# Designing a minibinder for a CARD domain-containing protein

An arginine projects from one of the target's helices, offering a long stem to pack against and a positive tip for polar partners. The target is a CARD domain-containing protein from Otophysi, possibly a single domain of it, and the binder has 91 residues. All structures and binding effects here are computed, and however believable, none has been measured.

Target sequence: IKMSALSEKELNGCRTLLALLSAGDLLALSDTVTNRLVCVESPREAIEAIVAYSQSAEELLKRRRVHREVIFKYLAKEGVVVPPNSEKHQLVKRTLELWSSGNVGIKTCHKLRTYLTTRAISMNGDLSTSGGM

Starting binder: NSIITIFLKILIDILEYFLKQLYMMYVELYVKKEKQQEEEEEDEYDDEEEEQEEEDDEENEVIDYQIKIIEQIMIIFVSILNQLDAMLASQ

The predicted pose of the binder on its target:
Amino acid sequence: IKMSALSEKELNGCRTLLALLSAGDLLALSDTVTNRLVCVESPREAIEAIVAYSQSAEELLKRRRVHREVIFKYLAKEGVVVPPNSEKHQLVKRTLELWSSGNVGIKTCHKLRTYLTTRAISMNGDLSTSGGM
Amino acid sequence: NSIITIFLKILIDILEYFLKQLYMMYVELYVKKEKQQEEEEEDEYDDEEEEQEEEDDEENEVIDYQIKIIEQIMIIFVSILNQLDAMLASQ
Repeated sequence: IKMSALSEKELNGCRTLLALLSAGDLLALSDTVTNRLVCVESPREAIEAIVAYSQSAEELLKRRRVHREVIFKYLAKEGVVVPPNSEKHQLVKRTLELWSSGNVGIKTCHKLRTYLTTRAISMNGDLSTSGGM
Repeated sequence: NSIITIFLKILIDILEYFLKQLYMMYVELYVKKEKQQEEEEEDEYDDEEEEQEEEDDEENEVIDYQIKIIEQIMIIFVSILNQLDAMLASQ
């Protein structure tokens, strides 16, 4: 069995993220990543082949079959709050930071409350202009 | 005071749980919207079925409305949570 170039945290994160892809995307991605050297018959086998043959987490996340919305959904599940209109390269950067930080405490509600408090302040500024008559 | 403190802590926990669920719904709506736009772009070039496009535009408007509503509900929940935190701190 080939030893992966990915760290343990990257392996666990990639497995969780790749589980969000469709079976068709997983099989196609596995074919591309392994240069069709590994024949896989299931989504689970595809995930293990992909993480085993990927040269880096960054290279994997940038592949076309790893869609922007999949990374966005993954980050939300991990408690990382990002603007919904973030571009893929920003989401890749945040994912790599998540996997490299060594932080184990993801405090979803605290970060979400902070983000939404900032949004509420911006919206309150808009409301105050309507009261100026 | 001991009873009020326990009640406040329970209420905060419940609201935080629902806030997380609302955020996941918010994210799922953005993901759904993004998938619809990708499908429309692929179909746009070959077929000139205007009726189909009009129905898709109405669904996109509904999704946008749902996103806006959920965002406002989340902001209200955070405002309530901030007030409850202040009340708890005063105990």

The arginine is the target's Arg113, and two binder helices lie across the surrounding site. Each variant is made from, and compared with, the parent sequence, meaning the best design so far.

## Variant 1

Q: In the binder's first helix, Tyr26 rests on target Pro84, and Val27 on Phe72 and Ala76. Glu34 forms a salt bridge with target Arg68 and lies against the like-charged Glu69. What follows from changing tyrosine 26 to alanine, valine 27 to alanine and glutamate 34 to lysine?

A: Predicted binding is far weaker, and no reliable pose emerges. Lost nonpolar surface and a positive charge facing Arg68 could both contribute.

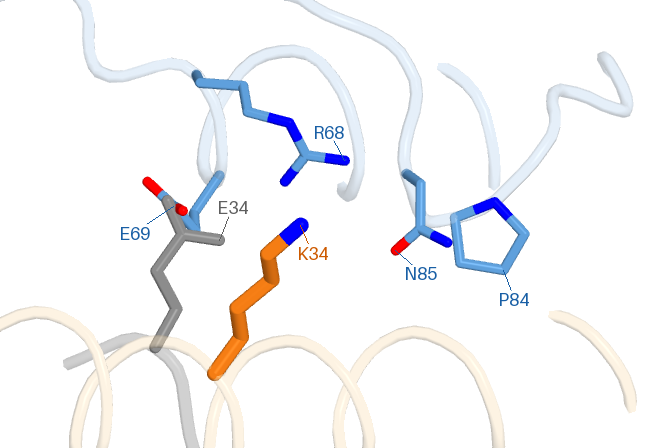
Glutamate 34 to lysine near target Arg68 and Glu69, with the old side chain gray, the new one orange and target residues blue. In every panel, a dashed line is a polar contact in that particular model; the description keeps to bonds found in a majority of the models.

## Variant 2

Q: Binder Lys20 touches target Cys109, while Leu81, in the second helix, packs against Arg113 and makes a backbone hydrogen bond to it. How do lysine 20 to proline and leucine 81 to methionine fare?

A: The pair is predicted to strengthen binding and enters the parent sequence. Pro20 meets target Thr108 and Leu112, and Met81 spans Cys109 and Arg113. Proline usually strains a helix, but the added packing may outweigh this, the lost hydrogen bond and the loss of binder Glu16's salt bridge to Arg113.

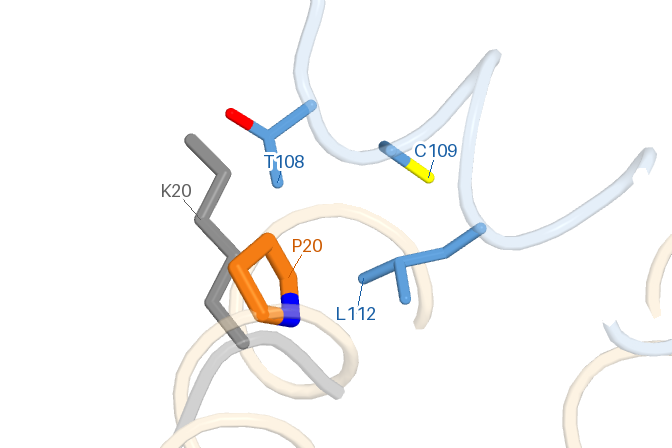
Lysine 20 to proline beside target Thr108, Cys109 and Leu112.

## Variant 3

Q: Binder Tyr23 contacts target Ala76, Val81 and Leu112 and hydrogen-bonds to the Val82 backbone. Binder Val78 lies on Arg113 and Leu116, and Asp85 pairs with Arg113. What do tyrosine 23 to methionine, valine 78 to leucine and aspartate 85 to glutamate do?

A: They are predicted to weaken binding greatly, leaving the pose uncertain. Methionine lacks tyrosine's ring and hydroxyl, though the two longer side chains might also fit poorly.

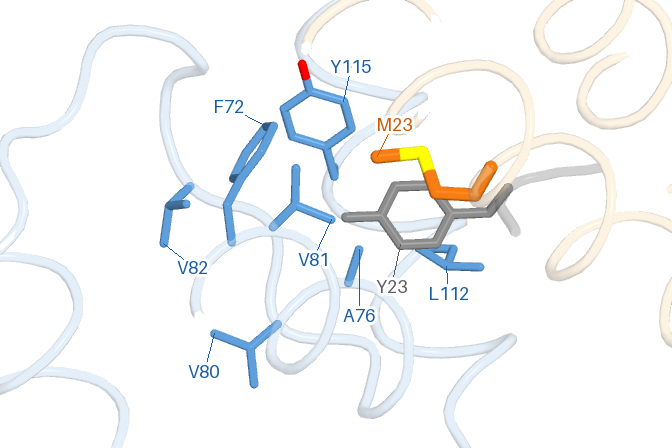
Tyrosine 23 to methionine among target Ala76, Val81, Val82 and Leu112.

## Variant 4

Q: Binder Leu19 touches target Leu112, while Asn82 and Asp85 make polar bonds to Arg113. What comes of leucine 19 to isoleucine, asparagine 82 to lysine and aspartate 85 to isoleucine?

A: The variant is inferior by the score. The pose shifts, Ile19 moves to target Cys109, Lys82 merely leans on Arg113, and Ile85 has no stable partner. Stripping the arginine of its polar bonds is a plausible cost.

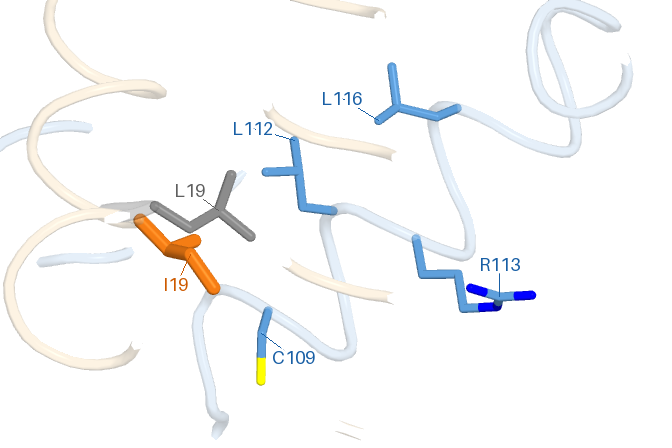
Leucine 19 to isoleucine near target Cys109 and Leu112.

## Variant 5

Q: Binder Glu16 rests on target Cys109, and Asp85 neutralizes Arg113. What is the effect of glutamate 16 to phenylalanine with aspartate 85 to threonine?

A: Predicted binding is weaker. Phe16 still touches Cys109, Thr85 offers Arg113 only a neutral hydrogen bond, and binder Pro20 leaves Leu112. Removing two negative charges near the arginine may be responsible.

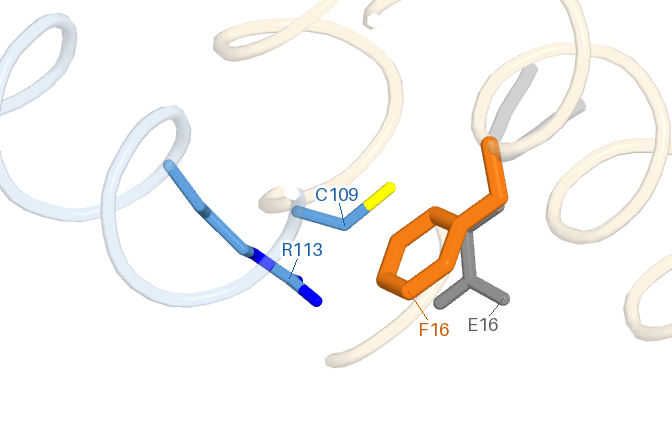
Glutamate 16 to phenylalanine near target Cys109 and Arg113.

## Variant 6

Q: Binder Glu34 and Glu71 form salt bridges with target Arg68 and Arg119, respectively. What happens with glutamate 34 to arginine and glutamate 71 to arginine?

A: These replacements are predicted to weaken binding sharply. Arg34 pairs with target Glu69 but sits close to Arg68, while Arg71 moves to Met133. One new salt bridge apparently cannot offset two broken ones and added repulsion.

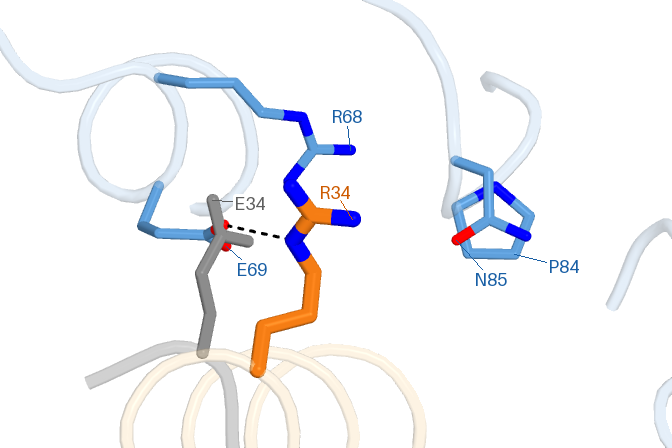
Glutamate 34 to arginine beside target Arg68 and Glu69.

## Variant 7

Q: With binder Glu16 on target Cys109 and Glu71 paired with Arg119, how do glutamate 16 to methionine and glutamate 71 to threonine compare?

A: By the score, this variant is inferior. Met16 keeps Cys109, but Thr71 trades the salt bridge for a contact with target Met123. Packing elsewhere is both gained and lost, and the missing acids may tip the balance.

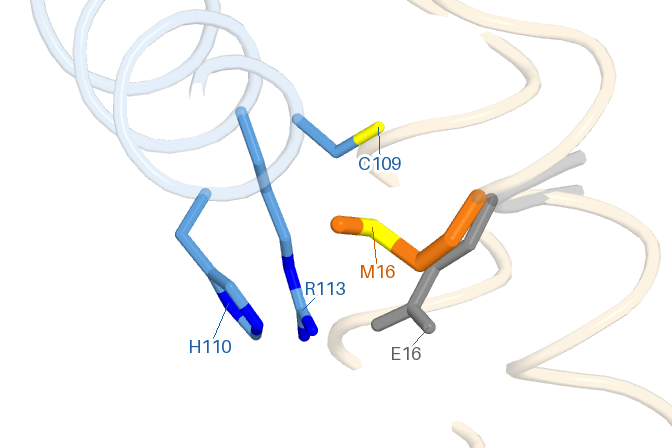
Glutamate 16 to methionine near target Cys109, His110 and Arg113.

## Variant 8

Q: Binder Leu19 packs against target Leu112. What does leucine 19 to isoleucine do alone?

A: It is predicted to weaken binding. Ile19 touches both Leu112 and Cys109, so the contacts do not explain the result. Isoleucine's branching near the backbone may suit this helix less well.

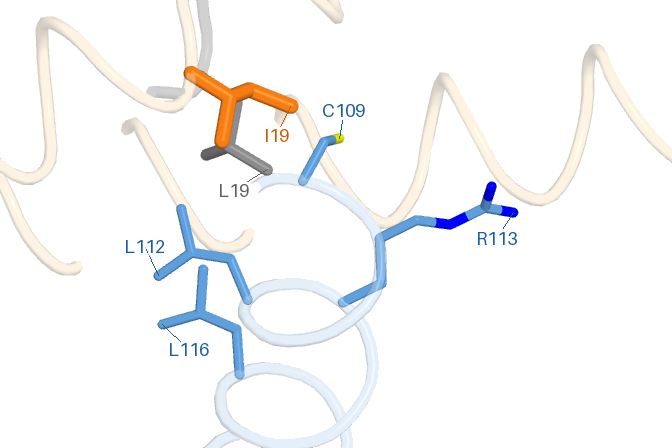
Leucine 19 to isoleucine with target Cys109, Leu112, Arg113 and Leu116.

## Variant 9

Q: Binder Glu28 pairs with target Lys73, Ser79 has no regular partner, and Asn82 hydrogen-bonds to Arg113. What results from glutamate 28 to lysine, serine 79 to methionine and asparagine 82 to aspartate?

A: Predicted binding comes out weaker. Asp82 gains a salt bridge to Arg113, but neither Lys28 nor Met79 holds a contact. The charge reversal near Lys73 is a suspect, though it is not tested alone.

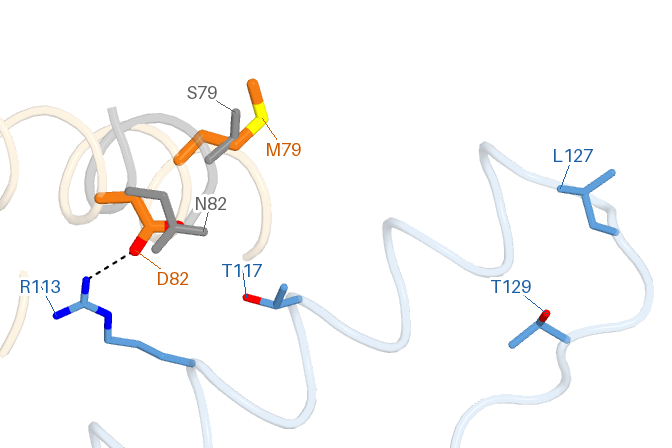
Asparagine 82 to aspartate and serine 79 to methionine, with target Arg113 and Thr117.

## Variant 10

Q: Binder Glu71 both packs against and pairs with target Arg119. How does glutamate 71 to aspartate fare?

A: It is superior by the score and joins the parent sequence. Asp71 keeps the salt bridge without the packing. Its shorter side chain may give up less freedom in holding the same charge in place.

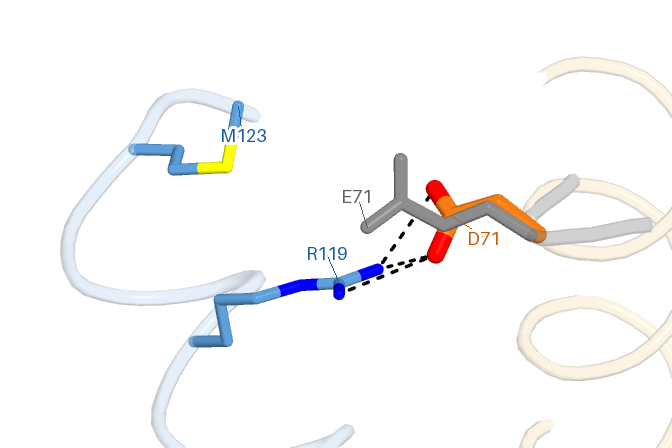
Glutamate 71 to aspartate near target Arg119 and Met123.

## Variant 11

Q: Binder Tyr23 sits among nonpolar target residues and bonds to the Val82 backbone, while Asn82 bonds to Arg113. What about tyrosine 23 to leucine with asparagine 82 to leucine?

A: Predicted binding is much weaker. Leu23 retains Ala76, Val81 and Leu112, and Leu82 settles on target Thr117. Both hydrogen bonds disappear, suggesting that packing cannot substitute for at least one of them.

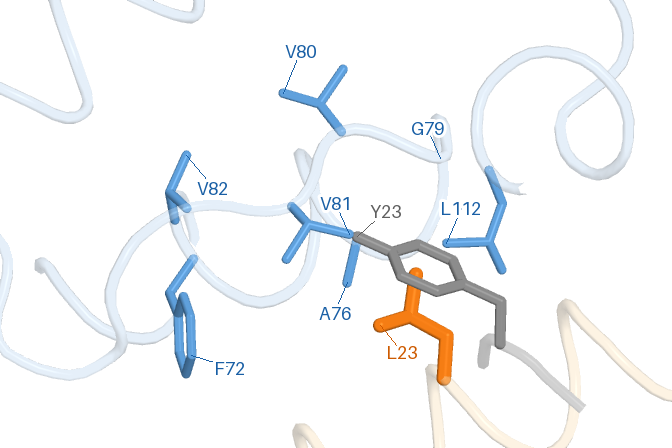
Tyrosine 23 to leucine among target Ala76, Val81, Val82 and Leu112.

## Variant 12

Q: Binder Glu16 lies on target Cys109. What is the effect of glutamate 16 to histidine alone?

A: The replacement is predicted to weaken binding. His16 keeps that contact, but binder Pro20 loses Thr108. As with phenylalanine and methionine here, the negative charge is gone, and it may help near Arg113 even without a steady salt bridge.

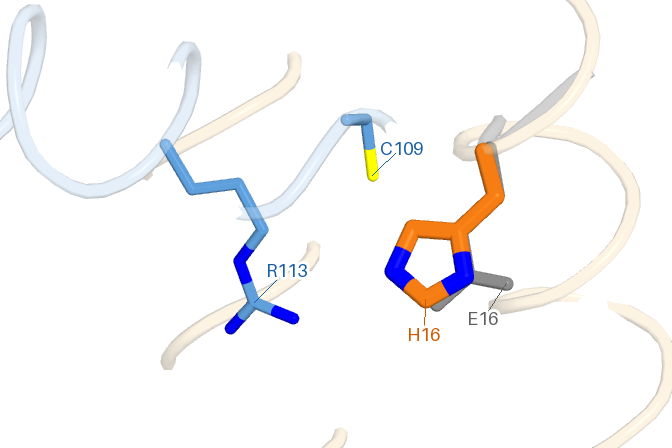
Glutamate 16 to histidine near target Cys109 and Arg113.

## Variant 13

Q: Binder Val78 packs against target Arg113 and Leu116. What does valine 78 to asparagine change?

A: Predicted binding is essentially unchanged, and the parent sequence stays. Asn78 keeps both contacts and adds a hydrogen bond to target Thr117, while binder Met81 loses Cys109. Gain and loss may cancel.

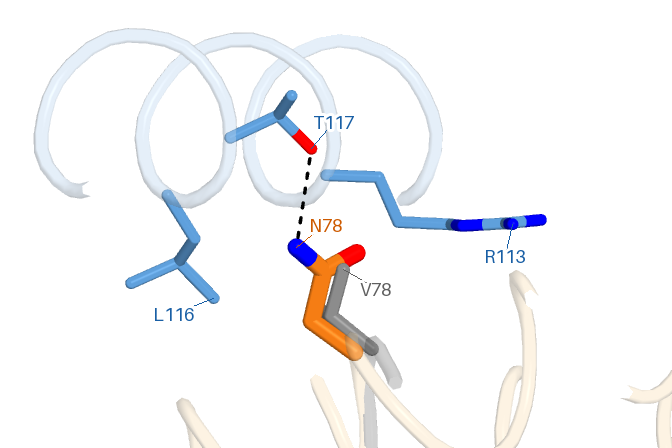
Valine 78 to asparagine with target Arg113, Leu116 and Thr117.

## Variant 14

Q: Binder Tyr30 rests on target Pro84, and Glu34 pairs with Arg68. What follows from tyrosine 30 to tryptophan and glutamate 34 to arginine?

A: The variant is far inferior by the score. Trp30 keeps Pro84, Arg34 meets the like-charged Arg68, and binder Tyr23 loses its hydrogen bond. Every positive replacement at position 34 accompanies a large predicted loss, which suggests repulsion, although none is tested alone.

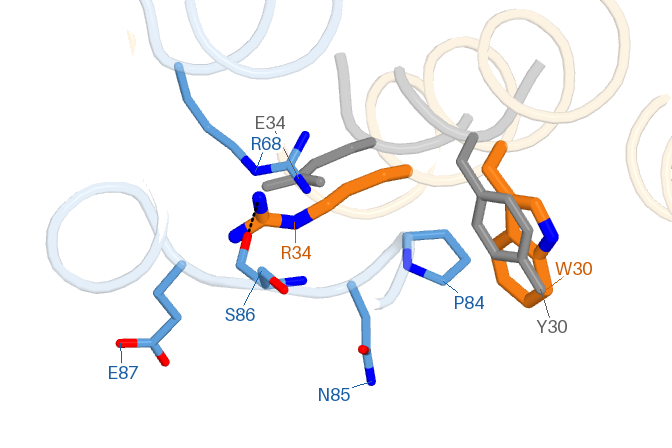
Glutamate 34 to arginine and tyrosine 30 to tryptophan near target Arg68 and Pro84, with the old binder laid onto the new pose.

## Variant 15

Q: Binder Asp13 makes no lasting contact, Glu38 sits near the like-charged target Glu69, and Ile75 only grazes Arg119. How do aspartate 13 to serine, glutamate 38 to arginine and isoleucine 75 to methionine fare?

A: Predicted binding is stronger, and all three enter the parent sequence. Arg38 pairs with Glu69 and touches His67, Met75 reaches Leu116 and Ala120, and Ser13 stays unengaged. Binder Asn82 also gains a hydrogen bond to Thr117. Repulsion turned to attraction and fuller packing could each help.

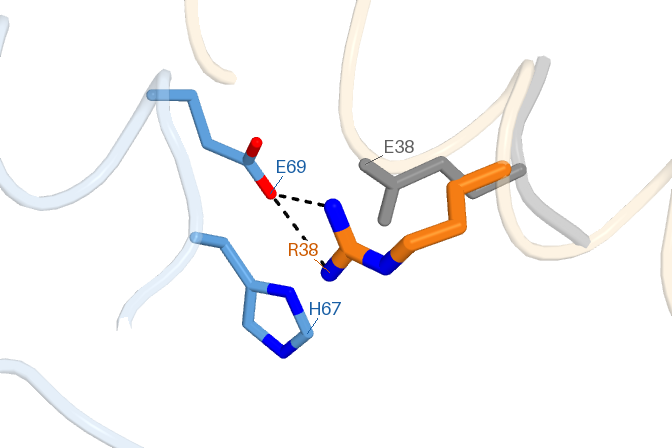
Glutamate 38 to arginine beside target His67 and Glu69.

## Variant 16

Q: Binder Glu53 and Gln66, in the second helix, have no consistent target partners. What comes of glutamate 53 to glutamine and glutamine 66 to methionine?

A: The variant is about level by the score and is not kept. Neither new residue engages the target, which probably explains the tie.

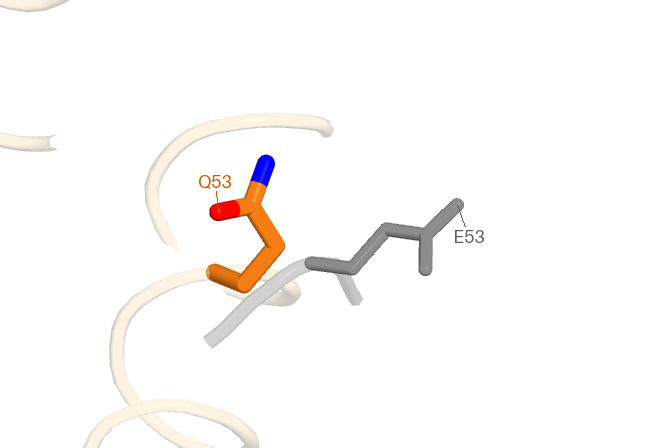
Glutamate 53 to glutamine, with no target residue near enough to draw.

## What the target wants

The best design is variant 15, carrying Ser13, Pro20, Arg38, Asp71, Met75 and Met81. Its interface is confidently modelled, and its predicted binding is far stronger than the starting binder's.

Final binder: NSIITIFLKILISILEYFLPQLYMMYVELYVKKEKQQREEEEDEYDDEEEEQEEEDDEENEVIDYQIKIIDQIMMIFVSIMNQLDAMLASQ

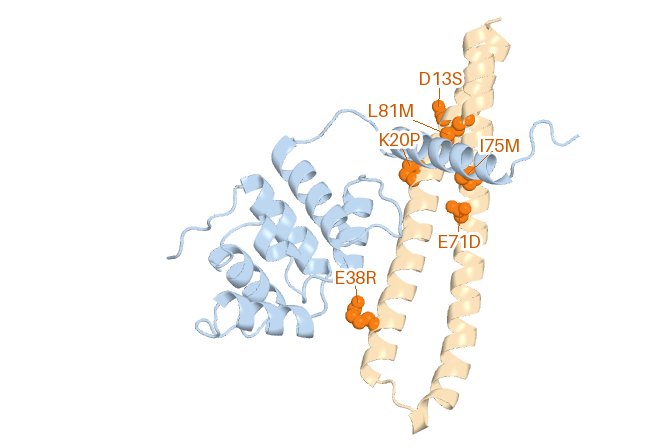
The final complex, with the target pale blue, the binder pale orange and side chains that differ from the start as orange spheres.

The predictions favor a largely nonpolar core. On the binder's first helix, Leu19 and Pro20 cover target Cys109 and Leu112, Met24 and Val27 cover Ala76, and Tyr26 and Tyr30 meet Pro84. Tyr23 combines packing with a hydrogen bond to the target backbone. On the second helix, Met75, Val78 and Met81 follow the surface from Ala120 to Cys109, and position 78 also tolerates asparagine.

Around this core, the predictions favor matched charges: binder Glu34 for target Arg68, Arg38 for Glu69, and Asp71 for Arg119. Target Arg113 is best served by Asn82 and Asp85, with Glu16 nearby.

They disfavor isoleucine at binder position 19, histidine at 16 and probably other losses of that acid. On the less certain evidence of combined replacements, they also argue against positive residues at 34 or 71, giving up Tyr23, and removing the polar partners of target Arg113.